Researcher: The target is a yeast NADH dehydrogenase [ubiquinone] 1 beta subcomplex subunit 7, and the design is a 73-residue minibinder.

Target sequence: MAAEKYEFPPLPSQEELDTHDVPFVHRDNCAAPLIEYYKCLNKGTSFCSATKEEFFKCQYFALKERLANHQKQ

Starting binder: LSRREREDLRDKRIIRKVKEGVATLKRIASGIIASNLSYEENERLLEMVEKAVQKLHDIEEAARVRAQRRRAA

In silico complex, binder last:
């Protein structure tokens, strides 16, 4: 029973991934924050730090989780 | 090709190369996680890899913003 500080968002559907041109290397547990970040950039603004930070936060926790899981072995 | 078309191709190439670089960095991260280094040393190296990934995303962001501004003009 590990208390997870961070919960990964639901994976987008294949249609959503294709619609937003999500690269294959980004089709992981952080694909949803990446899509929100791309949507923000498509509005023609550089004011996307909130969605960018959520994407980076997701990637950070994904790496930490993988390292922690490997250490339990 | 027109100036606009050349700039679009350049920015598309940059985005493609960032995607390739991120894939390489993710493979490096997987190797670090699987190594026999201490947890603290692995965490330090993964932080360096993550910062490199963040810089690649900054480069991609600049290319996407340039392309969007050309479309809006």
């Amino acid at each position: 029973m590990a208390a997870e500080k961070y919960e990964f968002p639901p994976l987008p559907s294949q249609e959503e991934l294709d619609t937003h041109d999500v690269p294959f290397v980004h089709r992981d547990n952080c694909a949803a924050p990446l899509i929100e970040y791309y949507k923000c950039l498509n509005k023609g603004t550089s004011f996307c730090s909130a969605t960018k930070e959520e994407f980076f936060k997701c990637q950070y926790f994904a790496l930490k989780e993988r390292l922690a899981n490997h250490q339990k072995q | 090709l027109s100036r606009r078309e050349r700039e679009d191709l350049r920015d598309k190439r940059i985005i493609r190369k960032v995607k390739e670089g991120v894939a390489t960095l993710k493979r490096i991260a997987s190797g670090i996680i699987a190594s026999n280094l201490s947890y603290e040393e692995n965490e330090r190296l993964l932080e360096m890899v993550e910062k490199a990934v963040q810089k690649l995303h900054d480069i991609e962001e600049a290319a996407r913003v340039r392309a969007q501004r050309r479309r809006a003009a």

What is the site like?

Modeller: It is mostly helical, offering aromatic target residues such as Tyr38, Phe55, Phe56 and Tyr60, several leucines, and charges including Asp28, Lys52 and Lys64. The binder's first helix meets the target from Pro23 to Asp28 and at Arg66 and His70, while its second helix runs from target Gln71 across the aromatics to Gly44. All structures and binding effects here are computed, with no experimental measurement behind them.

Researcher: Each candidate edits the best design so far and is compared with it. What does S30E/R64Y do to the starting binder?

Modeller: Predicted binding is about the same, so neither edit is kept. Binder Ser30 hydrogen-bonds to target Arg66, which glutamate only grazes. At binder position 64, tyrosine rests on target Leu41, where arginine lay against Tyr38. Binder Glu61 also loses its hydrogen bond to target Tyr37.

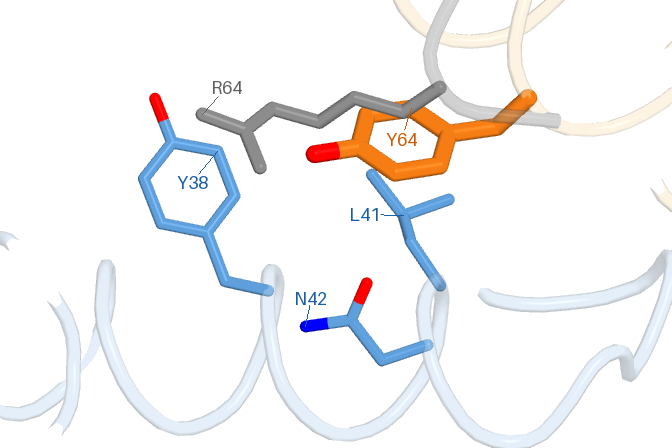
R64Y is shown with the old side chain in gray, the new one in orange, and target Tyr38, Leu41 and Asn42 in blue. In every panel, a dashed line is a polar contact in that particular model; the text counts only contacts that most of the models share.

Researcher: And N42M/E60W?

Modeller: That is a poorer predicted binder, and the starting design stays. Binder Asn42 originally touches target Leu67, and binder Glu60 hydrogen-bonds to target Tyr38. The variant cannot be placed reliably on the target, so its contacts are unknown, and neither edit can be blamed alone.

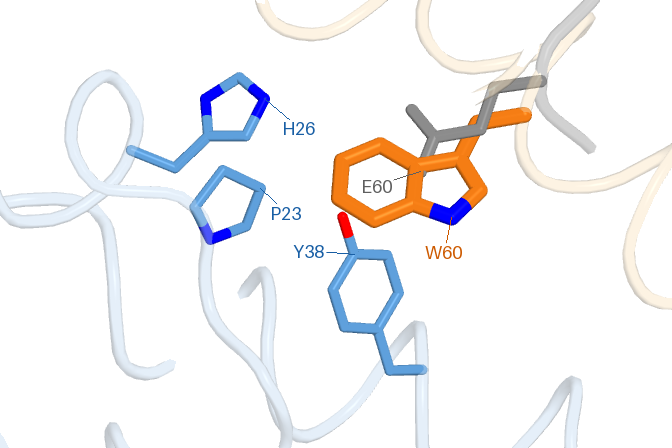
E60W is shown near target Pro23, His26 and Tyr38, with the variant laid onto the earlier design's pose.

Researcher: What about N42K by itself?

Modeller: Predicted affinity rises sharply, making this the best design so far. Like asparagine, the lysine on the second helix lies against target Leu67. Elsewhere, binder Leu46 gains contact with target Leu63, and binder Gln68 with target Asn42. Lysine's longer hydrocarbon stem may suit a leucine neighbor, though the contacts only partly explain so large a gain.

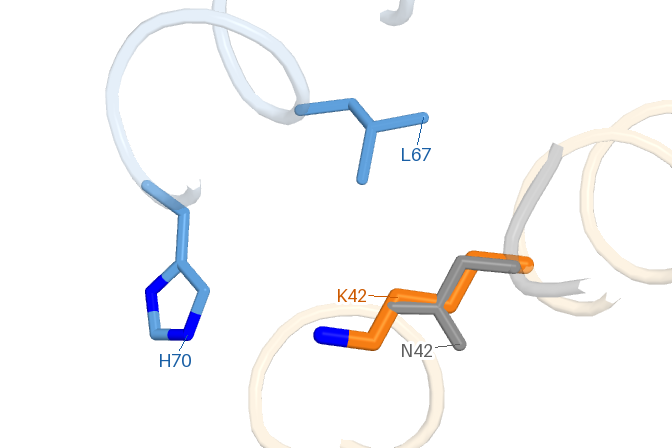
N42K is shown with target Leu67 and His70.

Researcher: With binder Lys42 in place, how does Y39H/E61L fare?

Modeller: It is computed to be strongly unfavorable and is dropped. Binder Tyr39 had covered target Leu67 and Gln71. Binder Glu61 had a hydrogen bond to target Tyr37, contact with Leu41 and a salt bridge to Lys52. Leucine can form neither polar link, a possible cause, but the edits come together and the variant's placement is uncertain.

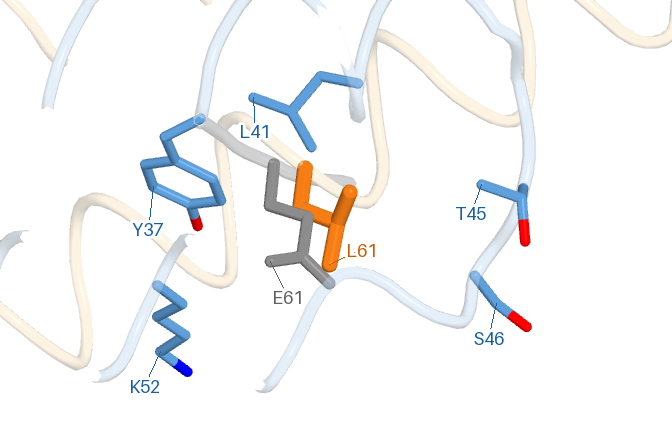
E61L is shown with target Tyr37, Leu41, Thr45, Ser46 and Lys52.

Researcher: What happens with E60M?

Modeller: Predicted binding is much weaker, so the glutamate stays. Methionine still touches target Tyr38 but loses the hydrogen bond to it. Binder Lys19, Leu46 and Arg64 lose contact with target Pro23, Leu63 and Tyr38, respectively, and new hydrogen bonds elsewhere do not compensate. This suggests that the tyrosine's hydroxyl needs a good acceptor here.

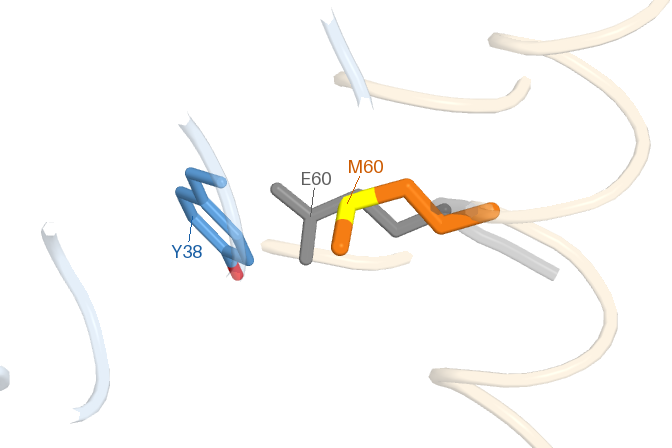
E60M is shown beside target Tyr38.

Researcher: D58E keeps the charge and adds length. Does that matter?

Modeller: Predicted affinity hardly moves, and aspartate is retained. Its salt bridge to target Lys52 gives way to glancing contact with Lys52 and Phe56, and binder Arg64 leaves target Leu41. That particular bridge appears to contribute little.

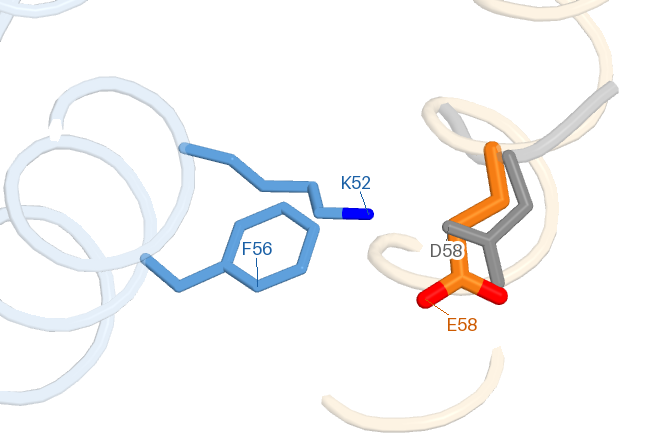
D58E is shown with target Lys52 and Phe56.

Researcher: How about the candidate E50F/H57F?

Modeller: It is a better predicted binder, and both edits carry forward. On the binder's second helix, Glu50 touched target Tyr60, whereas Phe50 spans target Phe56, Gln59 and Tyr60. Binder Phe57 keeps histidine's contacts with target Phe55 and Phe56 and adds His26. Binder Gln68 loses a hydrogen bond to the backbone of target Asn42. Nonpolar rings plausibly suit this aromatic patch, although the credit belongs to the pair.

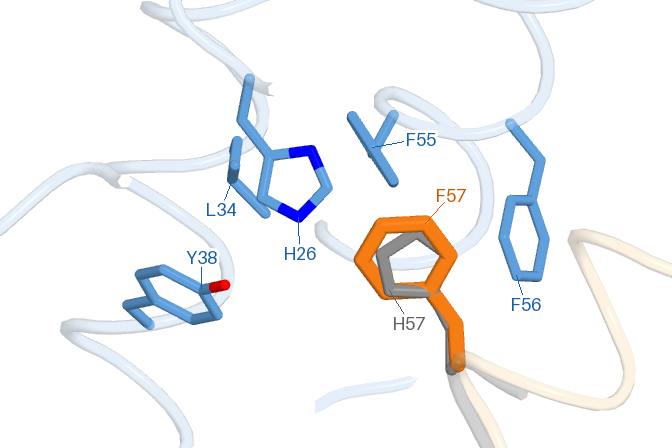
H57F is shown with target His26, Leu34, Tyr38, Phe55 and Phe56.

Researcher: And adding a hydroxyl there, with F57Y?

Modeller: Predicted affinity falls, so phenylalanine stays. Tyrosine still lies against target Phe55 and Phe56 but loses His26. The hydroxyl may be awkward to accommodate, since burying a polar group without a hydrogen-bond partner is usually costly.

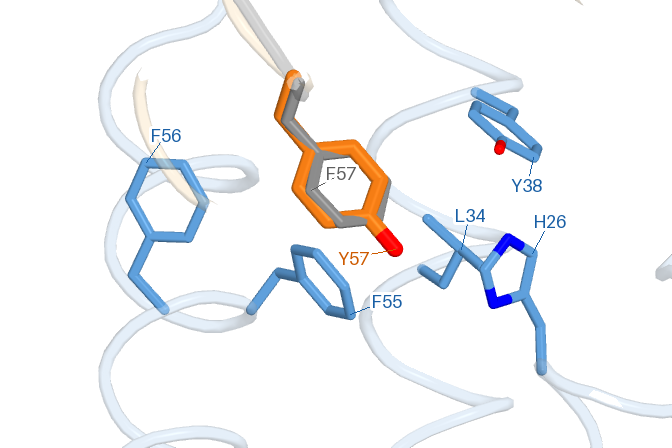
F57Y is shown among target His26, Leu34, Tyr38, Phe55 and Phe56.

Researcher: What does K42Y/F50H give?

Modeller: A much poorer predicted binder, which is set aside. Binder Tyr42 keeps target Leu67 and adds packing and a hydrogen bond with His70. Binder His50 keeps target Phe56 and Tyr60 but loses Gln59. Binder Phe57 also leaves target His26, and binder Glu61 stops packing against target Tyr37. A smaller, more polar ring at position 50 may cover the patch less well, but either edit could be responsible.

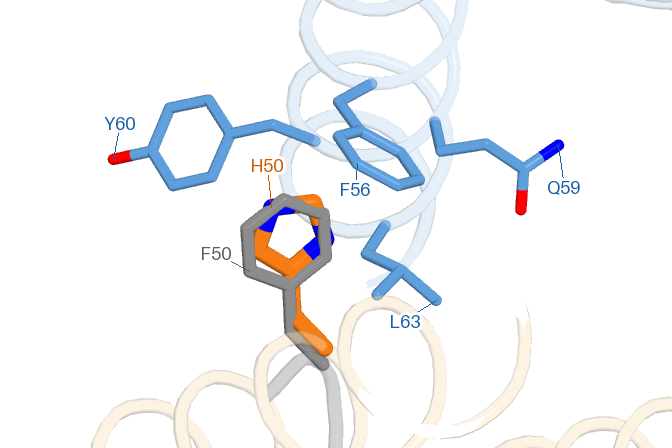
F50H is shown with target Phe56, Gln59, Tyr60 and Leu63.

Researcher: On the first helix, what is the effect of K19T?

Modeller: Predicted binding is stronger, and this becomes the best design so far. Lysine touched target Pro23 and Val25, while threonine touches only Pro23, and binder Glu61 loses its packing against target Tyr37. These contacts do not explain the gain. A shorter side chain might give up less freedom on binding.

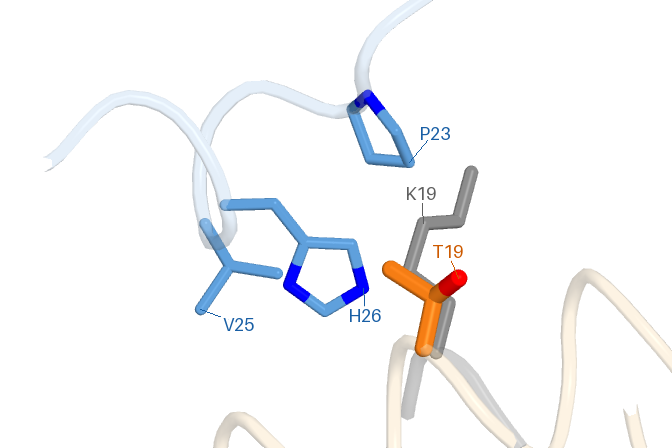
K19T is shown with target Pro23, Val25 and His26.

Researcher: How does E47D/F57I compare?

Modeller: It is a comparable predicted binder and is not adopted. Neither acid at binder position 47 makes lasting contact with the target. Binder Ile57 holds target Phe55 and Phe56, trading His26 for Tyr37. Binder Val22 replaces Ala23 against target Val25, and binder Thr19 leaves target Pro23. Nonpolar packing may matter more than aromaticity at position 57, though the paired edit limits that inference.

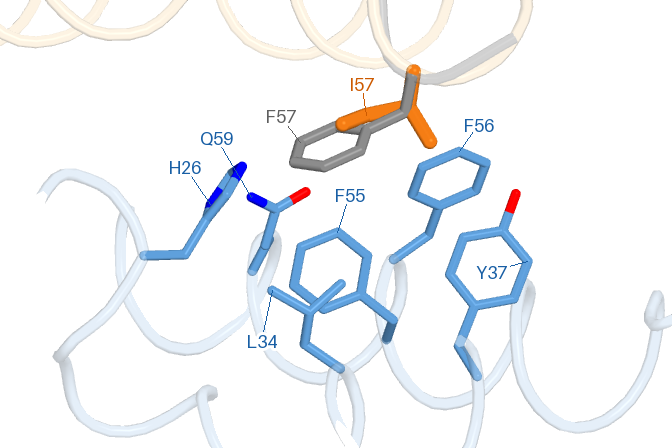
F57I is shown with target His26, Leu34, Tyr37, Phe55, Phe56 and Gln59.

Researcher: What about two tyrosines, A23Y/K26Y?

Modeller: The pair is computed to be roughly neutral, so it is left out. Binder Tyr23 rests on target Val25, as alanine did. Binder Lys26 had packed against that valine, hydrogen-bonded to its backbone and formed a salt bridge with target Asp28; tyrosine instead hydrogen-bonds to target Gln59. Binder Glu61 gains packing with target Tyr37, and binder Arg69 bonds to the backbone of target Gly44, perhaps balancing the losses.

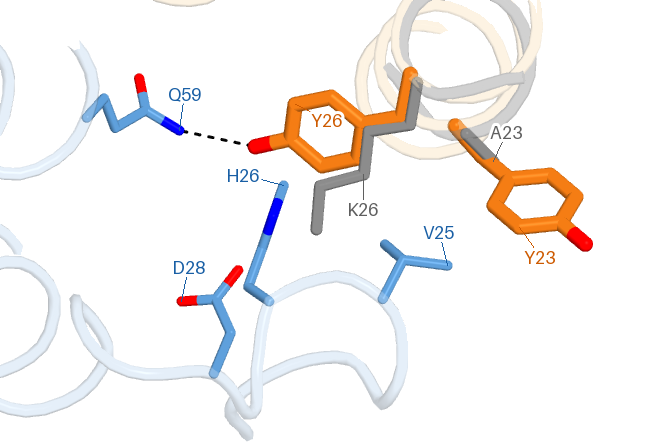
K26Y and A23Y are shown with target Val25, His26, Asp28 and Gln59.

Researcher: And Q68F, toward the end of the second helix?

Modeller: Predicted affinity is essentially unchanged, and glutamine stays. Phenylalanine keeps the contacts with target Asn42 and Gly44 and adds Lys43. This polar stretch probably offers a hydrophobic ring little to bury.

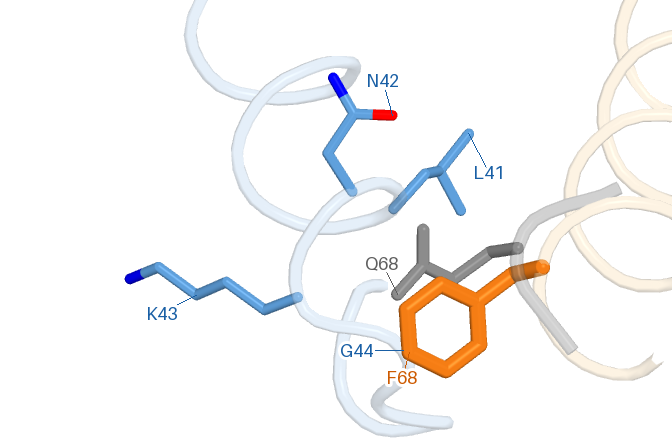
Q68F is shown with target Leu41, Asn42, Lys43 and Gly44.

Researcher: What does reversing a charge with E60K do?

Modeller: Predicted affinity falls steeply, and the edit is discarded. Lysine loses the hydrogen bond to target Tyr38 and finds no stable partner. Binder Phe57 gains target Leu34, Tyr37 and Lys52, but binder Thr19, Val22 and Ala23 lose target Pro23, His26 and Val25, respectively. As with methionine, removing the carboxylate seems to disturb how the binder sits.

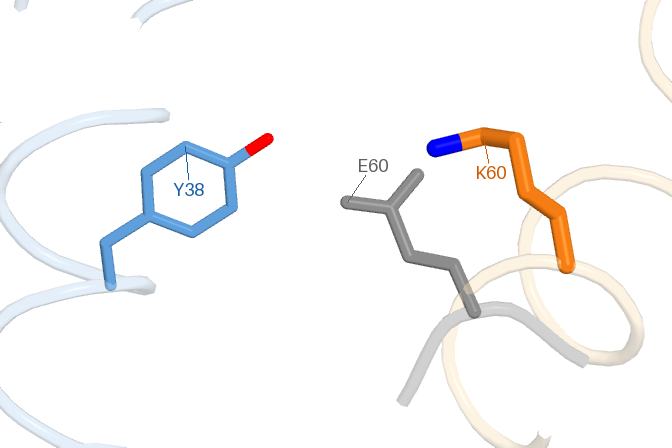
E60K is shown beside target Tyr38.

Researcher: How does K26I fare?

Modeller: Predicted binding stays level, so lysine remains. Isoleucine merely brushes target Val25, giving up the backbone hydrogen bond and the salt bridge to target Asp28. Possible compensation comes from binder Glu61 and Val65 packing against target Tyr37 and Thr45, and binder Arg69 bonding to the backbone of target Gly44.

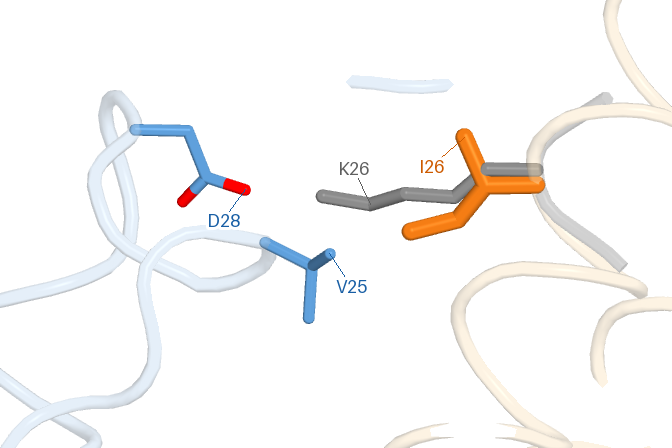
K26I is shown with target Val25 and Asp28.

Researcher: And an unbranched side chain there, K26M?

Modeller: That too is computed to be about neutral and is not kept. Methionine makes only faint contact with target Val25, Asp28 and Arg66, while the same gains at binder Glu61 and Arg69 recur. Despite its polar links, binder Lys26 looks replaceable.

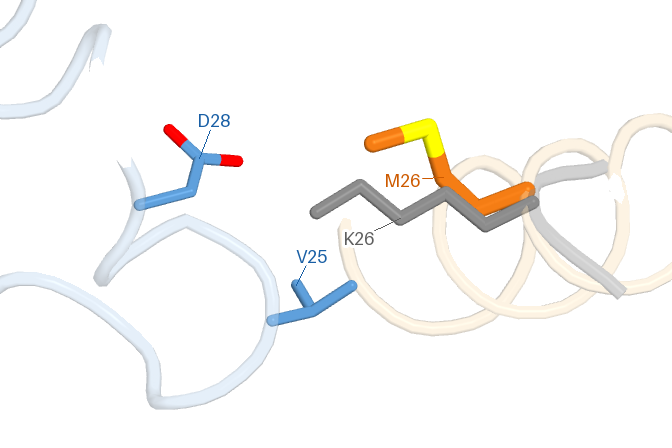
K26M is shown near target Val25 and Asp28.

Researcher: What happens with Y39V?

Modeller: Predicted affinity is similar, and tyrosine stays. The smaller valine keeps target Gln71 but loses Leu67. Binder Lys42 gains a hydrogen bond to target Gln71, and binder Glu61 packs against target Tyr37. A large ring seems optional at this end of the second helix.

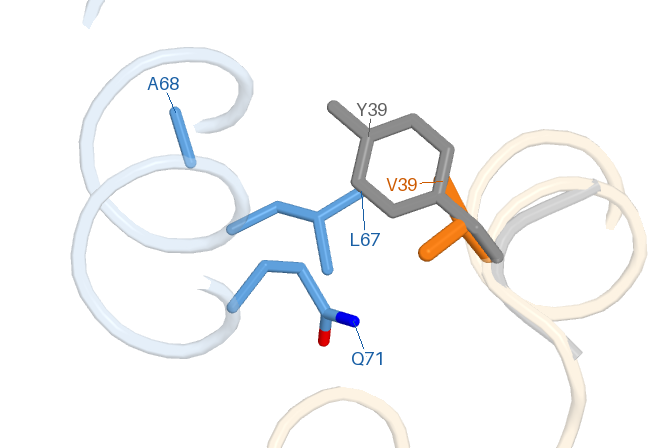
Y39V is shown with target Leu67, Ala68 and Gln71.

Researcher: What about R71Y?

Modeller: There is no clear change in predicted binding, so it is not taken up. Binder Arg71 only skims target Asn42, and tyrosine has no persistent contact, although binder Glu61 again gains packing with target Tyr37. The position is probably too peripheral to matter much.

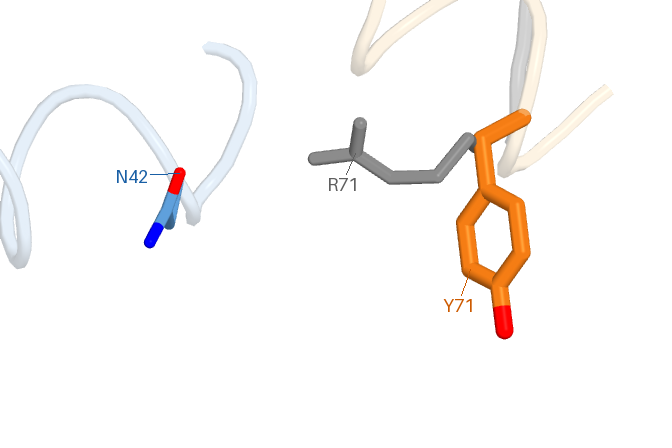
R71Y is shown with target Asn42.

Researcher: And removing a charge with E43Q?

Modeller: Predicted affinity holds steady, and glutamate is retained. The salt bridge to target Lys64 disappears, leaving glutamine in slight contact with target Leu67. Such bridges can add little when water competes for both charges, which may apply here.

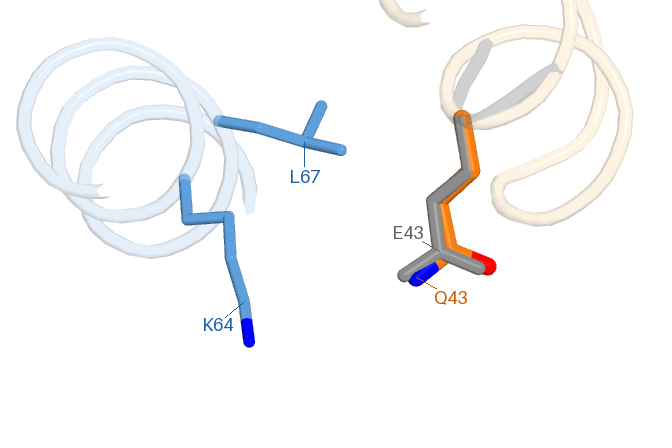
E43Q is shown with target Lys64 and Leu67.

Researcher: Which design is best overall?

Modeller: The one carrying K19T/N42K/E50F/H57F. It is a far better predicted binder than the start, with a confidently modelled interface.

Its sequence is: LSRREREDLRDKRIIRKVTEGVATLKRIASGIIASNLSYEEKERLLEMVFKAVQKLFDIEEAARVRAQRRRAA

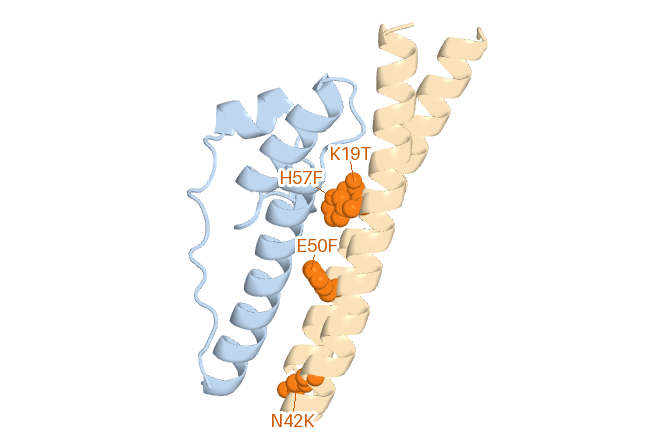
The whole complex is shown with the target in pale blue, the binder in pale orange, and side chains that differ from the start as orange spheres.

Researcher: So what does this target want from a binder?

Modeller: The predictions favor a nonpolar center, with binder Phe50 and Phe57 covering target Phe55, Phe56 and Tyr60. Beside it, they favor lysine at binder position 42, which joins binder Leu46 against target Leu67, and on the first helix, threonine over lysine at position 19, against target Pro23.

The clearest polar preference is binder Glu60, hydrogen-bonded to target Tyr38. Binder Glu61, linking target Tyr37 and Lys52, also seems worth keeping, though that rests on a paired edit. By contrast, the salt bridges from binder positions 26, 43 and 58 can each be lost at little predicted cost, and rings at 68 or 71 bring no clear benefit.

The predictions favor avoiding methionine or lysine at binder position 60, tyrosine in place of Phe57, and the combinations N42M/E60W, Y39H/E61L and K42Y/F50H. Above all, they favor nonpolar side chains on the aromatic patch, lysine beside target Leu67 and a carboxylate facing target Tyr38.